Replacements in a nanobody against Entamoeba SSU72

The target was the RNA polymerase II subunit A C-terminal domain phosphatase SSU72 from Entamoeba.

Target sequence: MDIFQPKTNHFSESIAVICRSNQNRSISAHCRLKQLGYNVSSFGTGVYTILPGATRNFGFQFGIPYKDIKNSLPKDEASVEYYRKNKIYQMLDRNANLKSAPEKFQDCKKEFNIIITLDYSVFMDVLEYFDSRESSTGSLCYVFNLTVMDQLDTAEKGAIEVSEFLKLMESDSDWMNNIDHVIKSFYSKTKINVLHSMQMY

Starting nanobody, numbered sequentially along the chain: QVQLVETGGGLVQPGGSLRLSCTASGFTFSERFMTWYRQAPGKQRELVAVISGRTRTINYTDSVRGRFTISRDNTKNMVYLQMNSLKPEDTAVYYCNVHRDDSWGQGTQVTVSS

Predicted starting complex, target first:
């Protein structure tokens, strides 16, 4: 019997995975990357964190705990059936097991080596964040976008795709100079078109 | 209300050039990120290029980097996409858009065919 050693992540880079609301896509990716041993955080870029409802969407301030969000959802029979059918309660319970609250990217003071955004709008929100600030430390940040549809099953598939992209990058010891090759290789394997931008803190 | 009108598409041979234009109205143009997207038949719409209001930030998808140039004229509320060294895989309907808006124009067809 071989001695099991957990896969040690040699990729010491600090990673952020970001969607709009920090509810589904970025949490699915965060959970998987954390399980694989990456140094990962997750965020949303929206003005509010948004959940769908039976008749309308609901917005909450970032920082409100997932448990409190769940408890505040409408309790009428149609709403409860909607949340049960669409697995919104299950999603919020998973989120609460990972961290206490959805977090807003633009409010975070931590610097990241790698940012992975999960749709074009979020990619542009992150570029806008860097464009609106003065560089202070000169630390490099590599921003990538892998577009993921915002459904529970596609978010799970997207989390796998994000982990495969990072593994491909990690396998190249000079990935910072070979980004175009990494992206081309990933496209050949998956047909996913990865955007990238180098930014500076 | 945001309105976006794309022009300048057409049929061109591989290696040729086209210049797309986008006239924008209904928002404060000079402050907003503008984008070009494209959609080939049977594929999802993909982002091609991004330009910030002050032209400080410019970004391209890798497949067009070095061949396409995004620019803007804030006095005319126009965004441009200069497309050089065109390839058959650039064939698509091209759309401009303003960041954080759901409005879309009709787009302009670019066809690269030998």
């Amino acid at each position: 019997m071989d001695i099991f050693q957990p896969k040690t992540n040699h990729f010491s880079e600090s990673i952020a995975v970001i969607c709009r609301s920090n509810q589904n896509r970025s949490i699915s990716a965060h959970c998987r990357l954390k399980q694989l041993g990456y140094n990962v955080s997750s965020f949303g870029t929206g003005v509010y964190t948004i959940l769908p409802g039976a008749t309308r969407n609901f917005g909450f301030q970032f920082g409100i705990p997932y448990k409190d969000i769940k408890n505040s959802l409408p309790k009428d029979e149609a709403s409860v059936e909607y949340y049960r059918k669409n697995k919104i309660y299950q999603m919020l319970d998973r989120n609460a097991n990972l961290k206490s609250a959805p977090e807003k990217f633009q409010d975070c003071k931590k610097e990241f080596n790698i940012i992975i955004t999960l749709d074009y709008s979020v990619f542009m929100d992150v570029l806008e964040y860097f464009d609106s600030r003065e560089s202070s430390t000169g630390s490099l940040c590599y921003v990538f976008n892998l577009t993921v549809m915002d459904q529970l099953d596609t978010a799970e598939k997207g989390a796998i795709e994000v982990s495969e992209f990072l593994k491909l990058m990690e396998s190249d010891s000079d990935w910072m100079n070979n980004i175009d090759h990494v992206i081309k290789s990933f496209y050949s394997k998956t047909k996913i078109n990865v955007l990238h931008s180098m930014q500076m803190y | 209300q945001v309105q976006l009108v794309e022009t300048g598409g057409g049929l061109v041979q591989p290696g040729g050039s086209l210049r797309l234009s986008c006239t924008a109205s209904g928002f404060t143009f000079s402050e907003r990120f503008m984008t070009w997207y494209r959609q080939a038949p049977g594929k999802q719409r993909e982002l091609v290029a991004v330009i910030s209001g002050r032209t400080r930030t410019i970004n391209y998808t890798d497949s067009v980097r070095g061949r396409f140039t995004i620019s803007r004229d804030n006095t005319k509320n126009m965004v441009y996409l200069q497309m050089n060294s065109l390839k058959p895989e650039d064939t698509a309907v091209y759309y401009c858009n303003v960041h954080r808006d759901d409005s879309w124009g009709q787009g302009t067809q670019v066809t690269v065919s030998s």

All structures and binding effects described here were computed, and none was measured.

The first trial was T57Q, in CDR2, where the threonine lay against the target's L127 and hydrogen bonded to its D131. Our model estimated that the replacement left binding about the same. Glutamine kept the L127 contact and bonded to target Q199 instead, while a few framework contacts slipped away. The longer side chain seemed to have traded one polar partner for another, and the starting design remained the baseline.

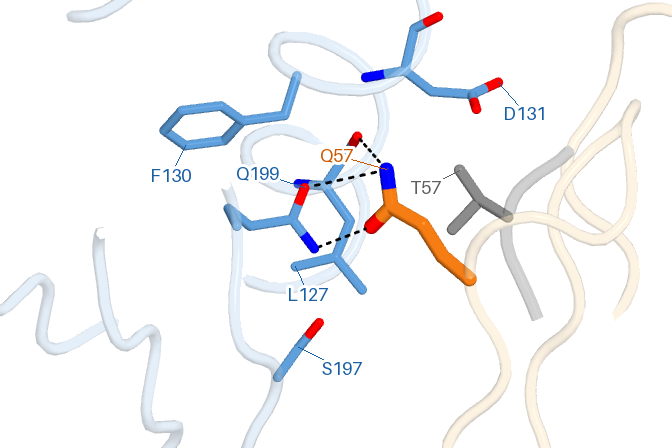
T57Q near target L127, D131 and Q199, with the old side chain in gray, the new one in orange and target residues in blue. Each close-up shows one of several predicted models, with close polar atoms joined by dashes; the text goes by what most predictions agree on, which may be fewer bonds.

Next came R100S, in CDR3, where the arginine formed a salt bridge with target D125. In silico, this lowered affinity sharply. The modelled arrangement was too uncertain to read contacts from, so loss of the charge pair was only the likely explanation.

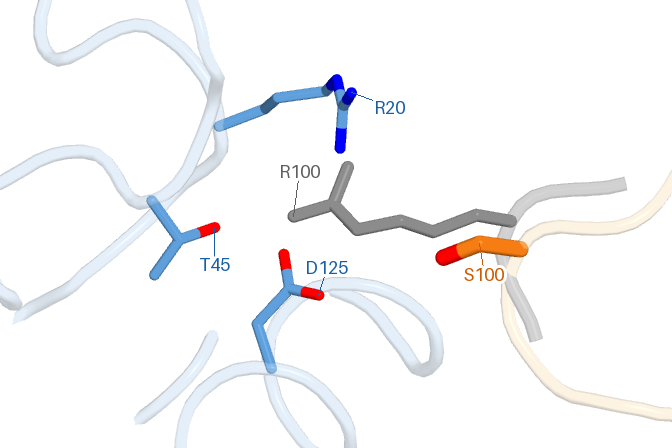
R100S with target R20, T45 and D125.

R100Q replaced the same partner of target D125 with a neutral amide. The prediction was a probable impairment. Glutamine still hydrogen bonded to D125, and the nanobody's R54 and R56 picked up bonds to the target backbone at D131 and F130, respectively. These apparently did not make up for the salt bridge, and the arginine stayed.

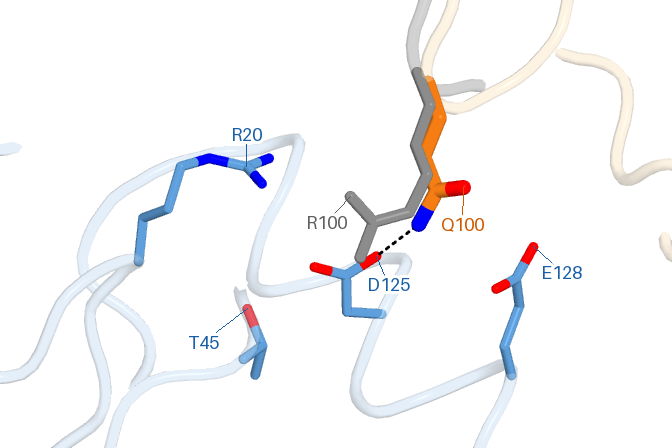
R100Q with target R20, T45, D125 and E128.

F33W enlarged a CDR1 ring that rested on the helical residues L127, E128 and D131 of the target. Under this replacement, the interface was predicted to become stronger. Tryptophan touched the same residues; elsewhere, the nanobody's E46 settled against target Y120 and its T57 came off L127. The broader ring may have covered the helix more fully. F33W was carried into the baseline.

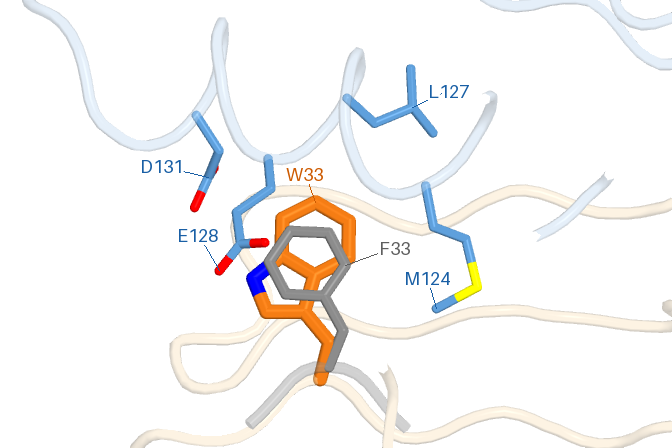
F33W with target M124, L127, E128 and D131.

T57D then put a carboxylate where the threonine hydrogen bonded to target D131. Our model estimated that it diminished binding. The aspartate bonded to target S197 and Q199 instead. Other nanobody residues gained contacts at target Y187, N193 and L195, but packing was lost at Y120, M124 and D131. Repulsion from D131, which the neutral glutamine would not have suffered, plausibly loosened the hold on the helix. Threonine was retained.

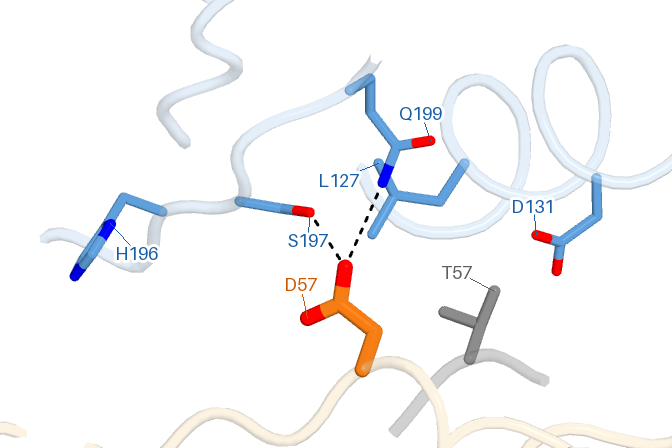
T57D with target L127, D131, S197 and Q199.

R54S shortened a CDR2 arginine that had no persistent contact with the target. In silico, the replacement raised affinity. Serine only grazed target D131, while the nanobody's E46 left target Y120 and its R56 lost a bond to the D131 backbone. These contacts did not explain the gain. The baseline now carried F33W+R54S.

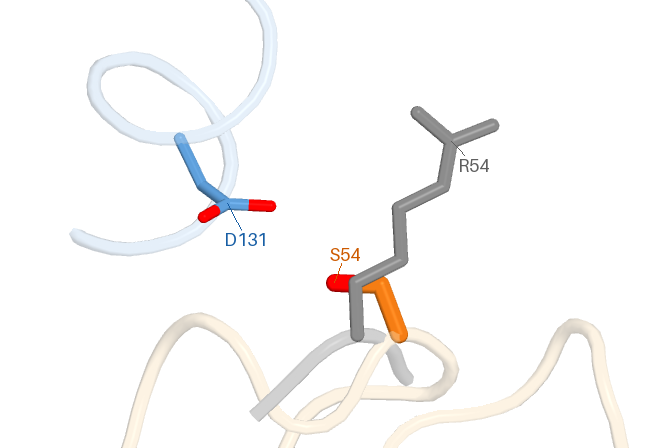
R54S beside target D131.

Two residues along, R56Y exchanged an arginine that by now only brushed target D131. The calculation pointed to a large impairment. Tyrosine found no lasting partner, and the framework's Y37 lost its contact with target Y120. The arginine may have offered a longer-range attraction to this acidic helix, though the direct contacts hardly accounted for so large an effect. The replacement was dropped.

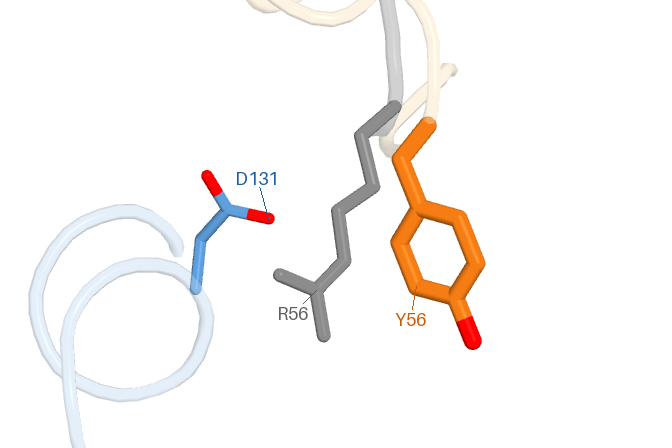
R56Y beside target D131.

T35G removed a CDR1 side chain that leaned on target M124. The modelled interface became neither clearly stronger nor weaker. Glycine made no regular contact, and the framework's Y37 and L47 drew away from target Y120 and M124, respectively. That packing appeared to be dispensable here, but with nothing gained, the baseline kept T35.

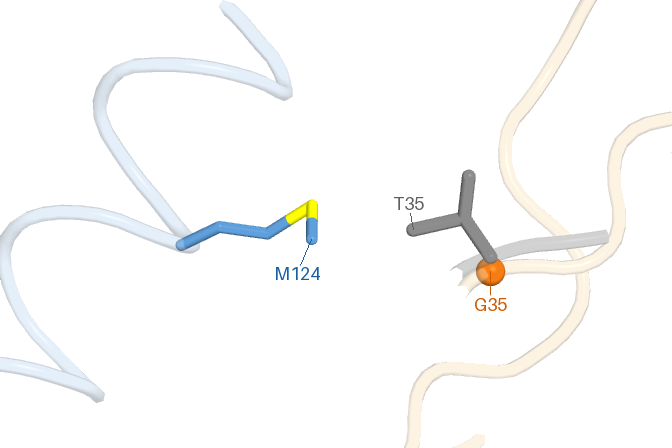
T35G beside target M124.

N59Y changed a CDR2 asparagine that touched target F123 and hydrogen bonded to the backbone of H196, in a target strand. Our model estimated little change in binding. Tyrosine gave up the backbone bond but lay across target F123, L195 and S197, while the framework's E46 lost its bond to target N193. The wider packing probably offset the missing hydrogen bonds. The baseline stood.

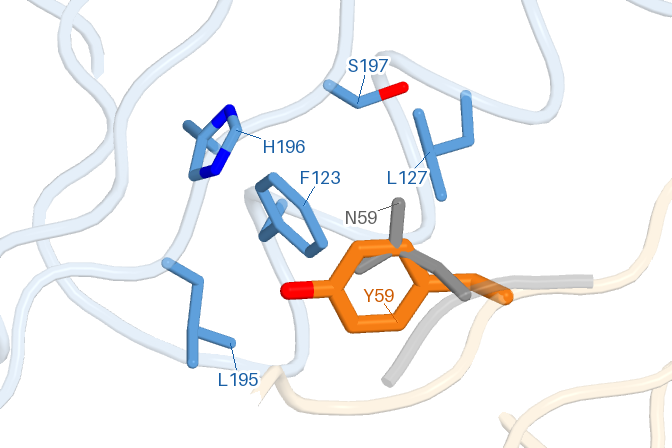
N59Y with target F123, L195, H196 and S197.

W33F restored the original ring where tryptophan covered target L127, E128 and D131. In silico, affinity was essentially unaltered. Phenylalanine kept those partners, and the nanobody's S52, R56 and T57 all gained contacts with D131. With serine now at position 54, CDR2 may have compensated for the smaller ring, so tryptophan's earlier advantage seemed to depend on its surroundings. W33 stayed in the baseline.

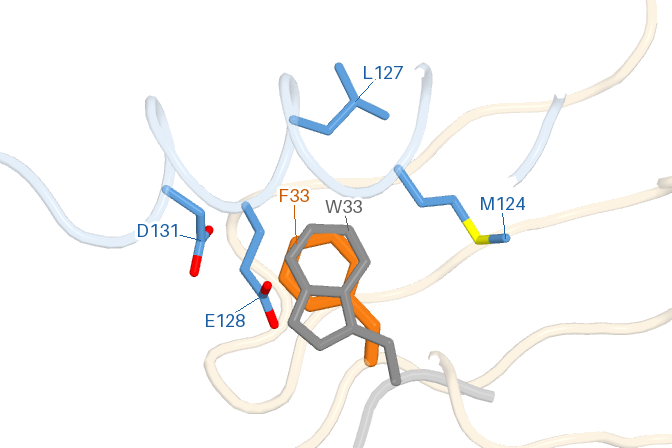
W33F with target M124, L127, E128 and D131.

R100S was tried again, now on F33W+R54S, where the arginine still paired with target D125. The computed result was a severe impairment. Serine made no sustained contact with the target, which suggested that the replacements in CDR1 and CDR2 had not relieved the dependence on the CDR3 salt bridge.

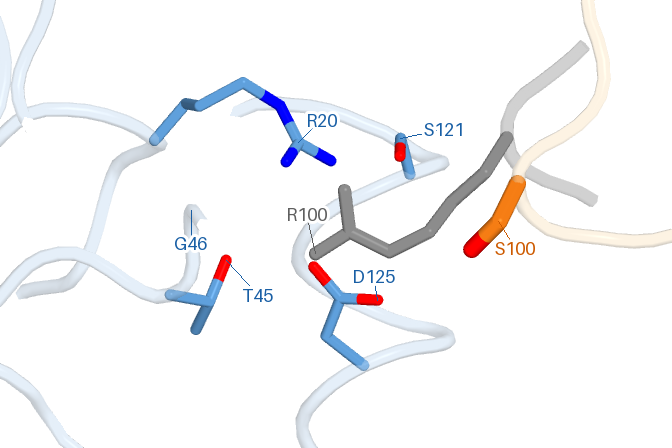
R100S with target R20, S121 and D125.

R100Y offered target D125 an aromatic ring with a hydroxyl in place of its arginine partner. Under this replacement, the interface was predicted to become much weaker. Tyrosine both lay against D125 and hydrogen bonded to it, and the nanobody's R56 regained its bond to the backbone of target D131. As with glutamine, reaching the aspartate without a positive charge appeared insufficient.

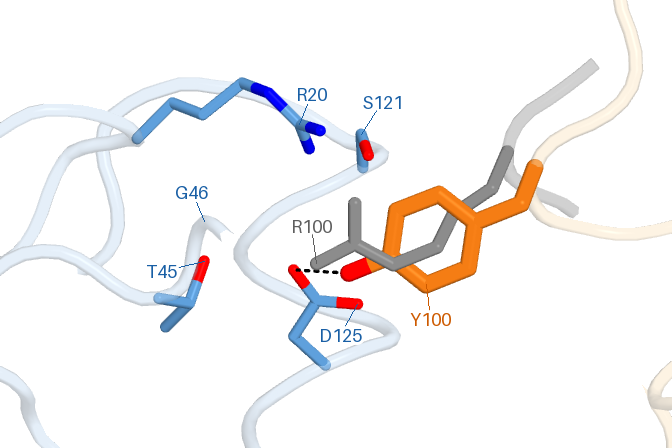
R100Y with target R20, S121 and D125.

N59K placed a long, charged side chain where asparagine met target F123 and the H196 backbone. Our model estimated that it greatly diminished binding. Lysine lost both interactions and instead touched and hydrogen bonded to target S197. Unlike tyrosine, it supplied no packing on F123 or L195 in return for the backbone bond, and its charge may have been costly beside those hydrophobic residues. It was not kept.

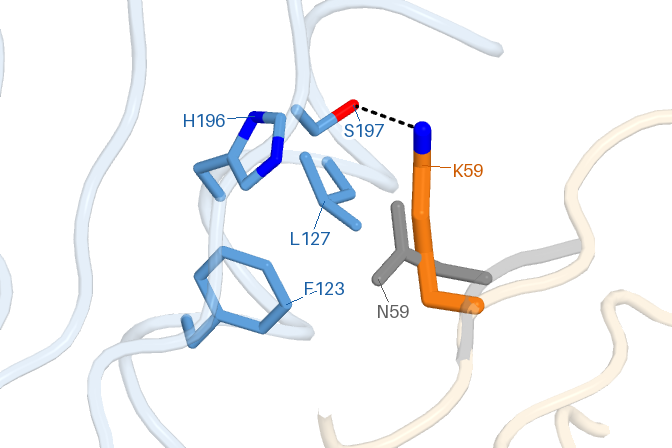
N59K with target F123, L127, H196 and S197.

R100W swapped the arginine bridging to target D125 for the largest aromatic side chain. In silico, affinity fell steeply. Tryptophan pressed against target R20 and D125 and hydrogen bonded to the latter. Added surface seemed no substitute for the ion pair.

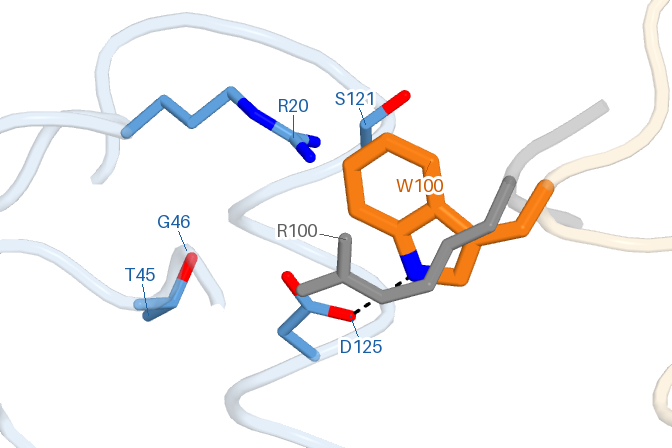
R100W with target R20, T45, G46 and D125.

R100G removed that salt-bridging side chain altogether. The model indicated a probable impairment. Glycine had no stable contact with the target, leaving D125 without the arginine's charge. The contacts did not reveal why this cost less than serine had.

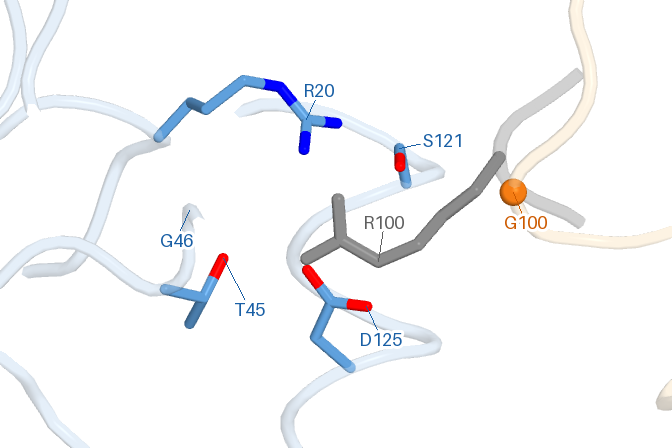
R100G with target R20, S121 and D125.

R100E reversed the charge of the residue paired with target D125. The predicted interface became weaker. Glutamate sat close to the target's D125 and E128, presumably turning attraction into repulsion. Even so, the penalty was smaller than for serine or the aromatics, so charge accounted for the direction of these results better than for their size. R100 remained in the baseline.

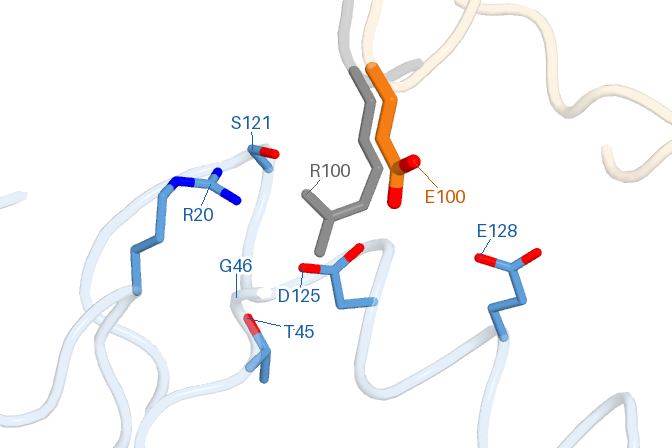
R100E with target R20, D125 and E128.

N59G took away the side chain that rested on target F123 and bonded to the H196 backbone. Our model estimated a large loss of binding. Glycine did not engage the target, and the framework's L47 came off target M124. Taken with tyrosine and lysine, this suggested that position 59 needed to reach F123 and also hold the strand, through either a backbone bond or broad packing.

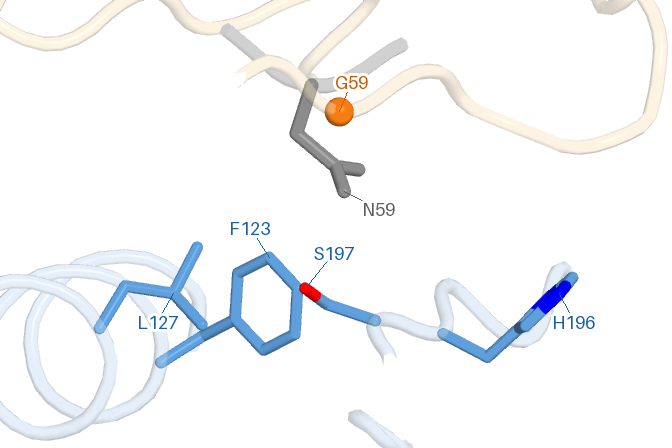
N59G with target F123, L127, H196 and S197.

W33V put a small, branched side chain where the indole spanned target L127, E128 and D131. In silico, this lowered affinity substantially. Valine touched target M124, L127 and E128, with a backbone hydrogen bond to E128, but no longer reached D131. The nanobody shifted on the target, gaining polar contacts that included a salt bridge from its R32 to E128, and losing framework contacts with Y120, M124 and N193. An aromatic ring probably helped to seat it, and the baseline kept tryptophan.

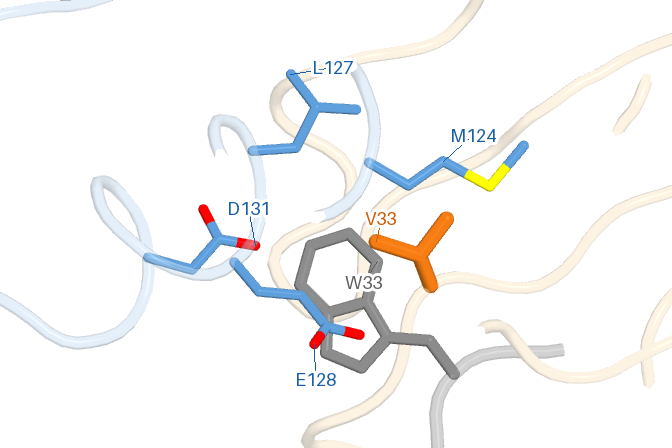
W33V with target M124, L127, E128 and D131.

The best design overall was F33W+R54S. It was predicted to bind far better than the starting nanobody, and its interface was modelled with confidence.

Final sequence: QVQLVETGGGLVQPGGSLRLSCTASGFTFSERWMTWYRQAPGKQRELVAVISGSTRTINYTDSVRGRFTISRDNTKNMVYLQMNSLKPEDTAVYYCNVHRDDSWGQGTQVTVSS

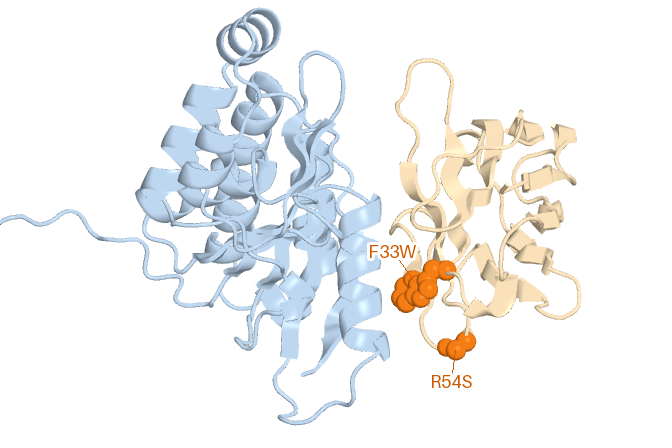
The whole final complex, with the target in pale blue, the nanobody in pale orange and its W33 and S54 side chains as orange spheres.

Taken together, the predictions favored a binder that covered the target's helical face from Y120 to D131, met its acidic side chains with suitable partners and held on to the neighboring strand. The clearest preference was for arginine at nanobody position 100, paired with target D125, since every alternative tried there lowered predicted binding. Position 33 called for an aromatic ring over target L127, E128 and D131, with phenylalanine about as good as tryptophan once S54 was present. Position 59 suited asparagine or tyrosine, either of which linked target F123 to the strand around H196. Elsewhere in CDR2, the predictions preferred serine to arginine at 54, arginine to tyrosine at 56, and a neutral polar side chain at 57.

The nanobody's Y37, L47, V50 and H99 completed the packing around target Y120 and M124, with H99 also bonding to target D125 and E46 to target N193. None of these was varied, so their individual worth remained unknown; nearby T35 could lose its side chain at little predicted cost. What the predictions argued against was giving up the arginine at 100 or 56, shrinking position 33 to valine, placing aspartate at 57 near target D131, and using lysine or glycine at 59. New contacts alone were a poor guide, because several replacements gained them while predicted binding fell.